The target is FlgN from Clostridia, a member of a family of flagellar export chaperones.

Target sequence (possibly one domain): MEEIIRFLTEYTEALEAMEQKQVEKLGLLMTRELDKVEQTIMIQQAMDKKLESLEQKRQELFAAHGLDGKTLKEIAESMDGVRQKELLELYRRIDGAIGNIQYYNKKAEMIAKSELERMGIDSRMMGNPTGIYGRPSIQKGSKLEKKA

Starting binder, an 80-residue minibinder: MKRLDKARERLEEIFKLYRSGRYSEKVASALNFAFDIVDRIIERYEEESSSSSSSDIEFAAHLAIFILKQIILDYRLEPR

The two are predicted to dock like this:
């Protein structure tokens, strides 16, 4: 159990750090400068890699403790005393950080879509469930030249 | 030109993850849309010789990739 709490503390702290990165990302996007937008993409890529690593570690650790398929709230509610309080506090911090990240993330998405629209590019369908089946693999040469 | 090649490379990396089954249909839709934007931008660039418009074109391509990454992050953070 100590191993689980140590990992969840690391996970919580990583999410809270990512929350702060969302504010930086939004500020860079609002400059409307190409180099700054490239920085936002790099910030996001680093966060994606960290989240992927953390989720893989979570899955392995929970499986090793017979907790696969259980939520953090469910695990906390199955405990009592000091352990329950620790897990519920981590749950509260995680939930809050995720909510804030999603809030900033949505604002950034809307600003970027607005910029595309200002440039005459309709991006309203981006992210909507639509028929995208059958898109072929993208060939490097064919994408640099229309006729290739 | 170098930045458009980088943008395409980033899309290809994301597409590889899609083939591994990591993304929803919503994310797959966003990925195809981002490729379509980048393809249209490359076509305009090849037809247009004006260098002043190429930085706006590169900016739009990177915005499309940025939007895609926001959608992917939201999907990863959905509660269980």
């Amino acid at each position: 159990m100590e191993e689980i709490i140590r990992f969840l503390t690391e996970y919580t702290e990583a999410l809270e750090a990512m929350e702060q990165k969302q504010v930086e990302k939004l500020g860079l996007l609002m400059t409307r400068e190409l180099d700054k937008v490239e920085q936002t993409i790099m910030i996001q890529q680093a966060m994606d890699k960290k989240l992927e690593s953390l989720e893989q570690k979570r899955q392995e650790l929970f499986a090793a403790h017979g907790l696969d398929g259980k939520t953090l709230k469910e695990i906390a509610e199955s405990m009592d005393g000091v352990r329950q309080k620790e897990l519920l506090e981590l749950y509260r911090r995680i939930d809050g950080a995720i909510g804030n990240i999603q809030y900033y993330n949505k604002k950034a998405e809307m600003i970027a879509k607005s910029e595309l629209e200002r440039m005459g590019i309709d991006s309203r369908m981006m992210g909507n469930p639509t028929g995208i089946y059958g898109r072929p693999s993208i060939q490097k040469g064919s994408k640099l030249e229309k006729k290739a | 030109m170098k930045r458009l090649d980088k943008a395409r490379e980033r899309l290809e990396e994301i597409f590889k993850l899609y083939r591994s089954g990591r993304y929803s249909e919503k994310v797959a839709s966003a990925l195809n849309f981002a490729f379509d934007i980048v393809d249209r931008i490359i076509e305009r660039y090849e037809e247009e010789s004006s260098s002043s418009s190429s930085s706006d074109i590169e900016f739009a391509a990177h915005l499309a990739i940025f939007i895609l990454k926001q959608i992917i992050l939201d999907y990863r953070l959905e509660p269980r």

The site is mostly helical, spanning roughly target Q22 to E55 and I98 to M119, plus the loop that follows. All structures and binding effects here are computed, and none has been measured. Substitutions are always in the binder, and the residues they contact are the target's. The starting design is the first running best.

## Variant 1

On helix 3, L to E at position 73 accompanies L to M at position 77. L73 packs against Q44 and N105, and L77 against L51, I98, I101 and Q102. The pair is predicted to impair binding, and no reliable pose emerges. Partly burying a charge at 73 may be costly, though neither substitution is tested alone.

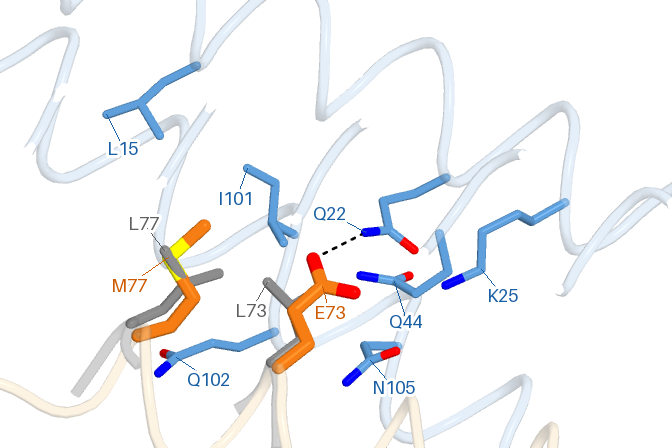
L to E at 73 and L to M at 77 near target Q44, I101 and N105, with old side chains gray, new ones orange and target residues blue. Throughout, dashed lines are the polar contacts of just the one model drawn; only those that persist from model to model count as bonds in the text.

## Variant 2

Next come F to W at position 15 and E to S at position 78. F15 has no steady partner, and E78 grazes Q102. The result is predicted to be neutral. W15 reaches L144 and S78 still grazes Q102, suggesting both positions are peripheral.

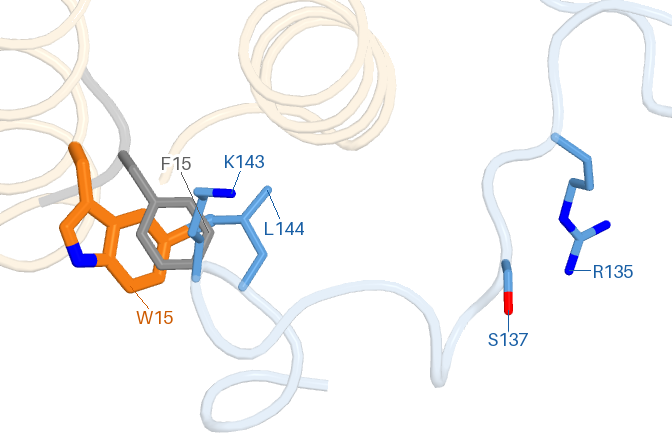
F to W at 15, near target R135 and L144.

## Variant 3

Helix 1 takes E to P at position 12 and E to A at position 13. Only E13 touches the target, brushing Q45. This variant ranks worse and cannot be placed confidently. Proline lacks a backbone NH and may disrupt the helix.

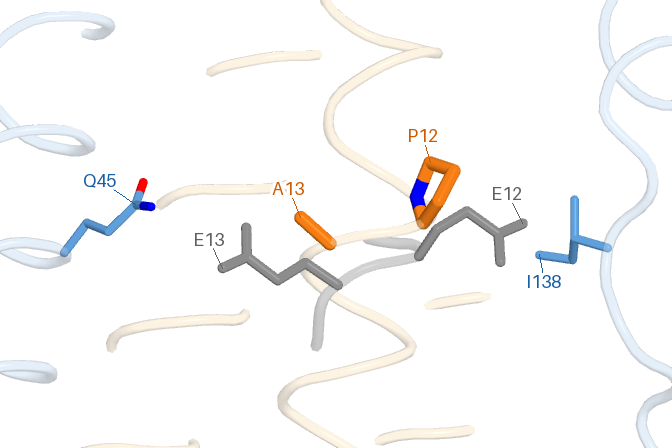
E to P at 12 and E to A at 13, overlaid on the earlier pose near target Q45 and I138.

## Variant 4

Here E to P at position 12 joins E to R at position 25, and neither glutamate has a stable contact. The combination is expected to reduce affinity, with an uncertain pose. The proline, shared with variant 3, is the likeliest cause.

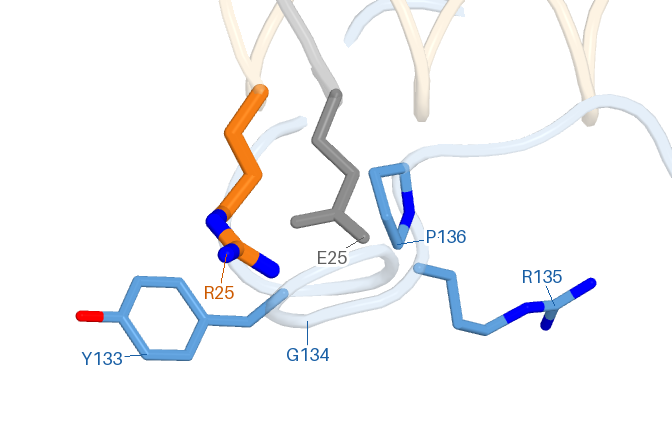
E to R at 25, near target Y133 and R135.

## Variant 5

I to F at position 42 comes with E to L at position 58. I42 has no regular partner, and E58 skims L34. Predicted binding is essentially unchanged. L58 packs on L34, apparently adding little, while F42 finds no partner.

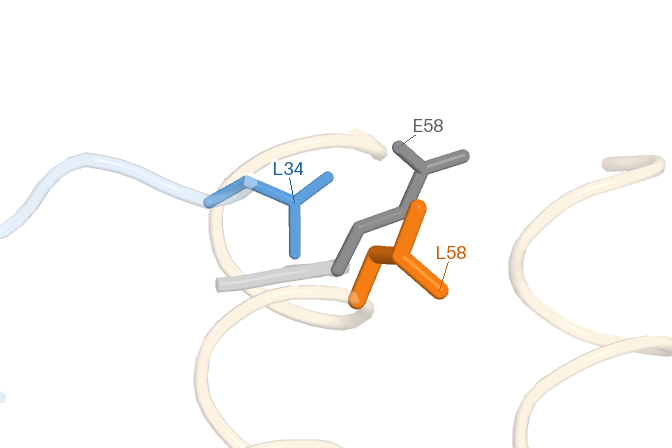
E to L at 58, beside target L34.

## Variant 6

Helix 3 receives I to V at position 67 and Q to A at position 70. I67 touches A112, K113, L116 and M126, while Q70 hydrogen-bonds to K25 and, through its backbone, to N105. Together they are predicted to improve binding, giving a new running best.

V67 loses L116, and A70 gives up K25 but keeps the backbone bond and touches E109. Smaller side chains may let the helix settle more comfortably.

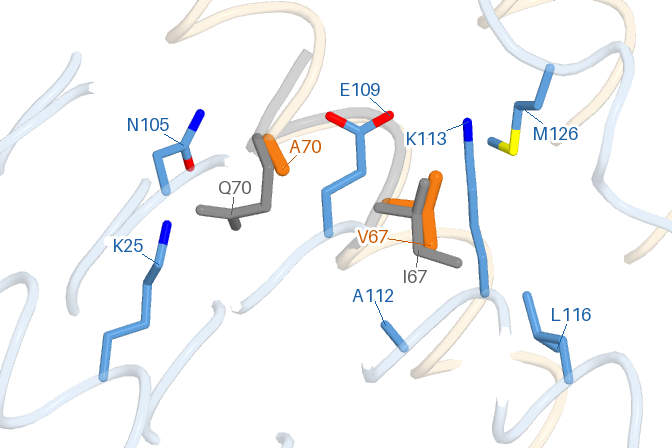
I to V at 67 and Q to A at 70, near target N105, E109 and A112.

## Variant 7

Four substitutions arrive together: R to M at position 40, L to R at position 63, A to E at position 64 and K to F at position 69. R40 has no steady contact, L63 rests on A112, E115 and L116, A64 brushes L116 and M126, and K69 meets I41 and Q44.

The set is predicted to be strongly deleterious, leaving no trustworthy pose. Charges at 63 and 64, facing a largely nonpolar patch, are plausible culprits.

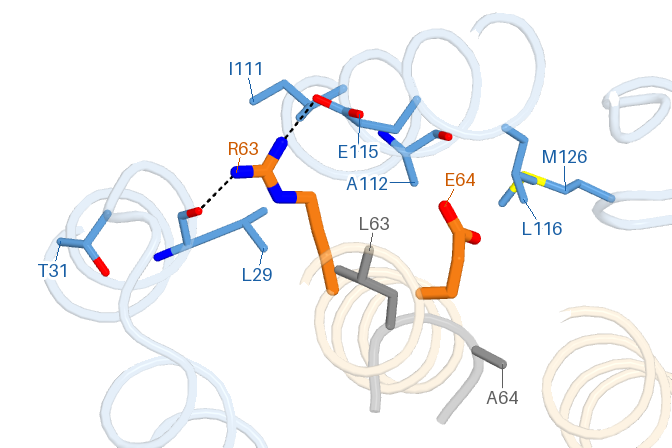
L to R at 63 and A to E at 64, near target A112 and L116.

## Variant 8

This variant has F to Y at position 59 and K to Q at position 69. F59 lies against R32, L34, V37 and M119, and K69 against I41 and Q44. The pair is expected to enhance affinity and is carried forward.

Both keep their packing and add hydrogen bonds, Y59 to E115 and Q69 to the backbone of target I41. Either bond could contribute.

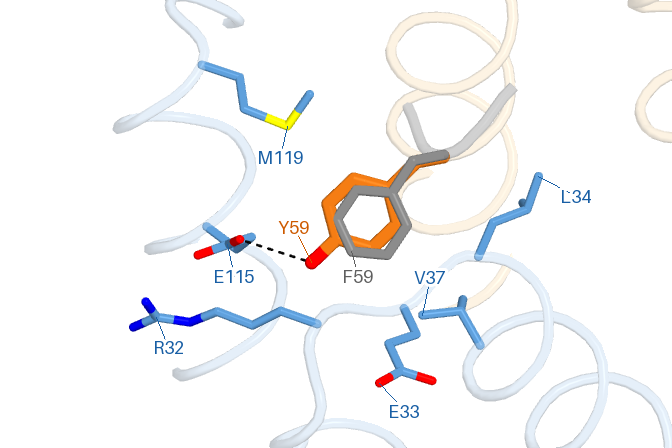
F to Y at 59, among target L34, V37, E115 and M119.

## Variant 9

On helix 2, D to G at position 36 accompanies I to L at position 37. D36 touches R135, and I37 touches M126. The variant ranks better and becomes the running best. The pose shifts, leaving G36 without a partner and L37 against I121. A better fit to the loop is possible, but the movement obscures the cause.

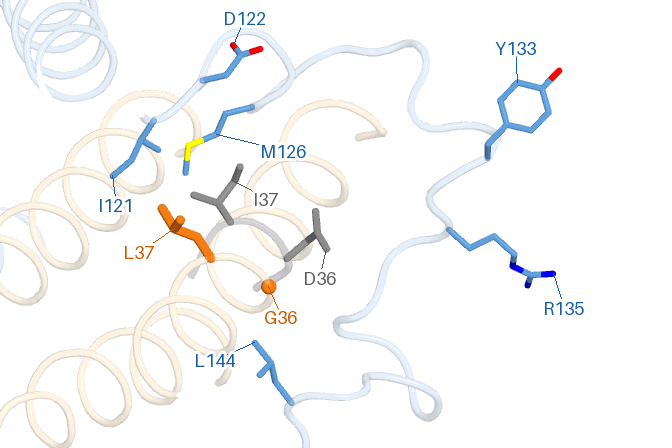
D to G at 36 and I to L at 37, near target I121, M126 and R135.

## Variant 10

The substitutions are E to K at position 25 and L to K at position 77. E25 has no lasting contact, while L77 packs on I101 and Q102. The predicted effect is neutral. Neither lysine engages the target, but in a shifted pose binder K26, R76 and E78 gain contacts that may compensate.

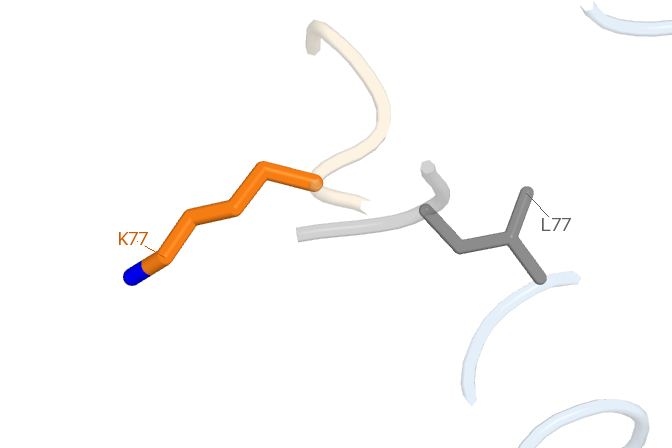
L to K at 77, with the old binder overlaid on the new pose and no target residue close enough to draw.

## Variant 11

This one combines L to G at position 17, S to N at position 29, A to K at position 30 and I to V at position 71. L17 touches K49, S29 grazes N128, A30 has no partner, and I71 meets M126 and G127.

It ranks about the same. The pose moves, packing at 17 and 71 fades, N29 hydrogen-bonds to K140, and binder helix 1 picks up R135. Gains and losses may cancel.

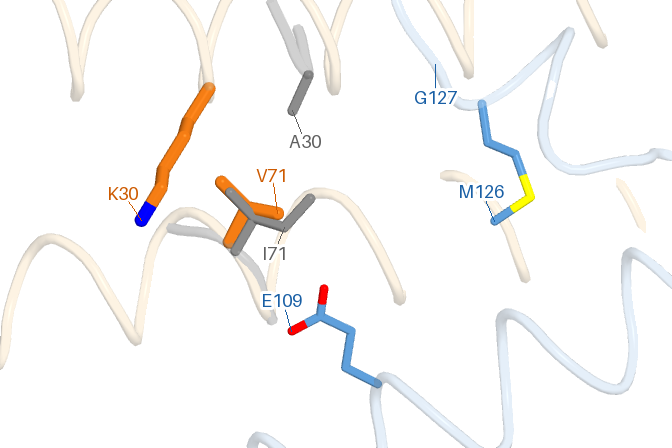
A to K at 30 and I to V at 71, near target E109, M126 and G127.

## Variant 12

The changes are F to Y at position 33, H to K at position 62, I to V at position 65 and R to M at position 76. F33 touches S123 and M126, H62 touches L34, E38 and I41, and I65 rests on I41. R76 packs on L51 and pairs with E52. The set is predicted to stabilize the complex and is kept.

Y33 hydrogen-bonds to the S123 backbone and packs on K113 and M125. V65 retains I41, and M76 spans D48, L51 and E52. K62 keeps the old packing and adds a salt bridge to E38, suiting a greasy patch with an acidic edge. No substitution can be credited alone.

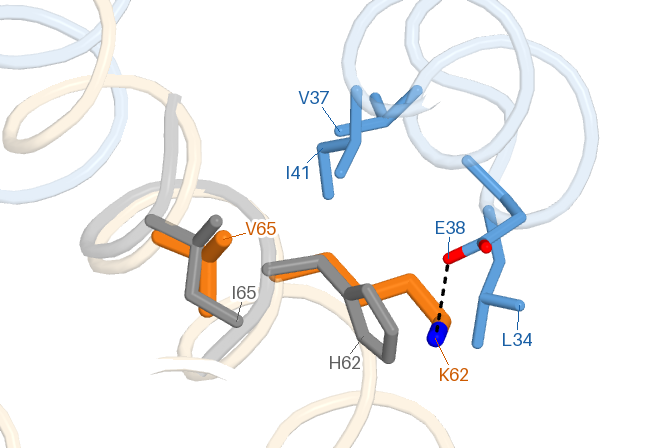
H to K at 62 and I to V at 65, facing target L34, E38 and I41.

## Variant 13

R to K at position 10 is paired with E to A at position 58. R10 forms a salt bridge with E38, and E58 leans on L34. The pair is predicted to be neutral. K10 trades the bridge for packing on I41, and A58 hardly reaches L34, so neither original contact seems essential.

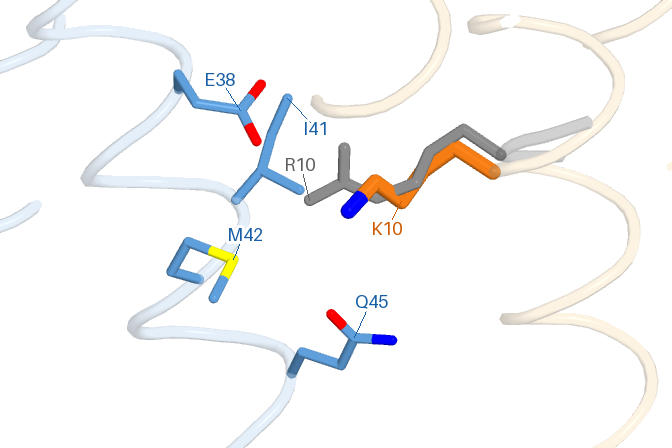
R to K at 10, near target E38 and I41.

## Variant 14

Helix 1 gets R to K at position 3 and L to K at position 17. R3 has no steady partner by now, and L17 touches Q45 and K49. This is predicted to be beneficial and becomes the running best.

K3 stays unengaged, while K17 forms a salt bridge with E52, and binder Y18 moves its hydrogen bond from D48 to E52. Complementing this acidic spot probably helps.

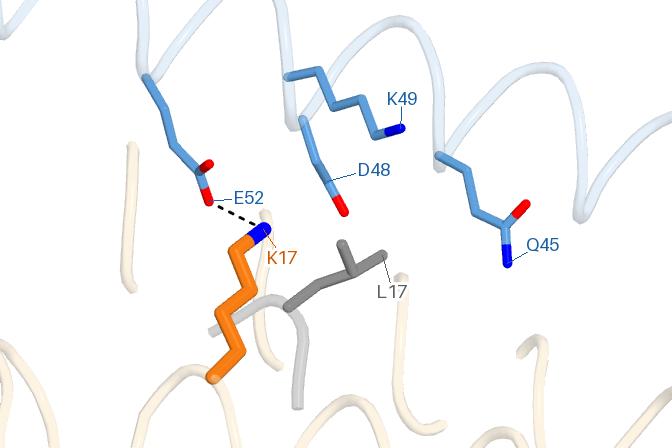
L to K at 17, near target D48, K49 and E52.

## Variant 15

I to V at position 41 comes with L to I at position 77. Binder I41 packs on I121, and L77 on I101 and Q102, with a backbone hydrogen bond to Q102. The variant ranks far worse.

Both replacements keep their packing partners and I77 adds I98, but the backbone bond disappears, as do some contacts of binder Y33, L37 and R40. Helix 2 may be unseated, though the contacts hardly explain so large a drop.

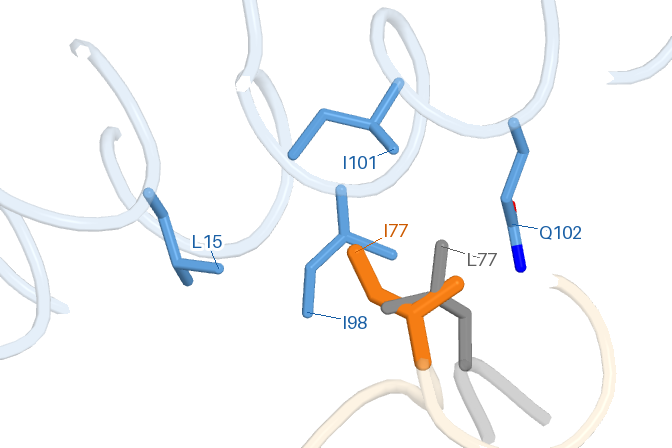
L to I at 77, near target I98, I101 and Q102.

## Variant 16

Here the substitutions are K to E at position 6 and I to L at position 57. K6 pairs with E38, and I57 has no stable contact. The change is predicted to destabilize the complex. Neither new residue engages the target, and the likely cost is replacing a salt bridge with a charge that E38 repels.

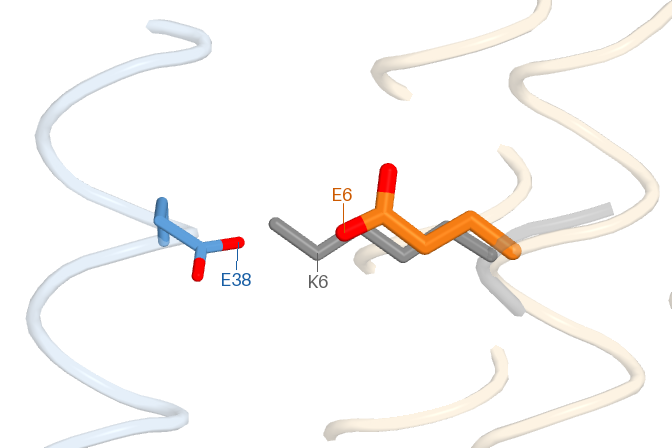
K to E at 6, near target E38.

## Variant 17

Helix 2 takes R to Q at position 40 and I to L at position 41. R40 hydrogen-bonds to the D122 backbone, and binder I41 packs on I121. The pair is expected to reduce affinity sharply. In a shifted pose, Q40 bonds to the P136 backbone and L41 only grazes I138. Losing the hold on I121 and D122 probably matters.

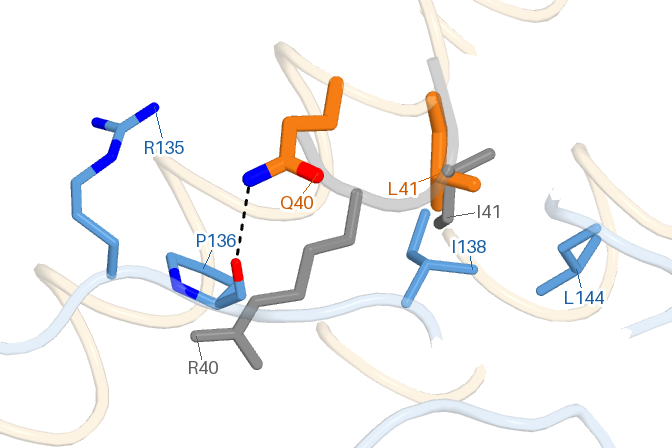
R to Q at 40 and I to L at 41, with the old binder overlaid on the new pose near target P136 and I138.

## What the predictions favor

The overall best is variant 14, which carries the substitutions from variants 6, 8, 9 and 12 too. It ranks far better than the start and has a confidently predicted interface.

Final sequence: MKKLDKARERLEEIFKKYRSGRYSEKVASALNYAFGLVDRIIERYEEESSSSSSSDIEYAAKLAVFVLQAIILDYMLEPR

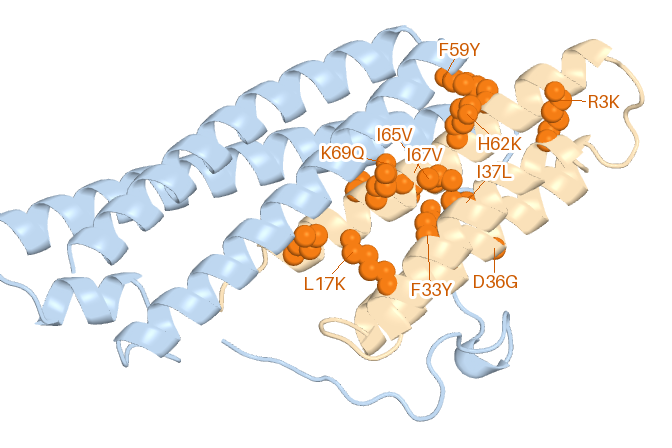
The final complex, with the target pale blue, the binder pale orange and side chains that differ from the start as orange spheres.

The predictions favor a largely nonpolar face on binder helix 3. L63, V65, F66 and L73 cover target V37, I41, A112, L116 and their neighbors, although F66 is never varied. Small residues suit 67 and 70, while Y59 and Q69 combine packing with hydrogen bonds.

On helix 2, binder Y33, L37, R40 and I41 hold the stretch from target K113 to M125. Both replacements of binder I41 occur in variants with large predicted losses, though always alongside another change. Around the edge, positive residues at binder 6, 62 and 17 complement target E38 and E52, while position 58 is tolerant.

The predictions argue against proline in helix 1, an acidic residue at 6 and, more tentatively, charges at 63, 64 or 73. Since every variant changes several residues, these single-position preferences remain inferences.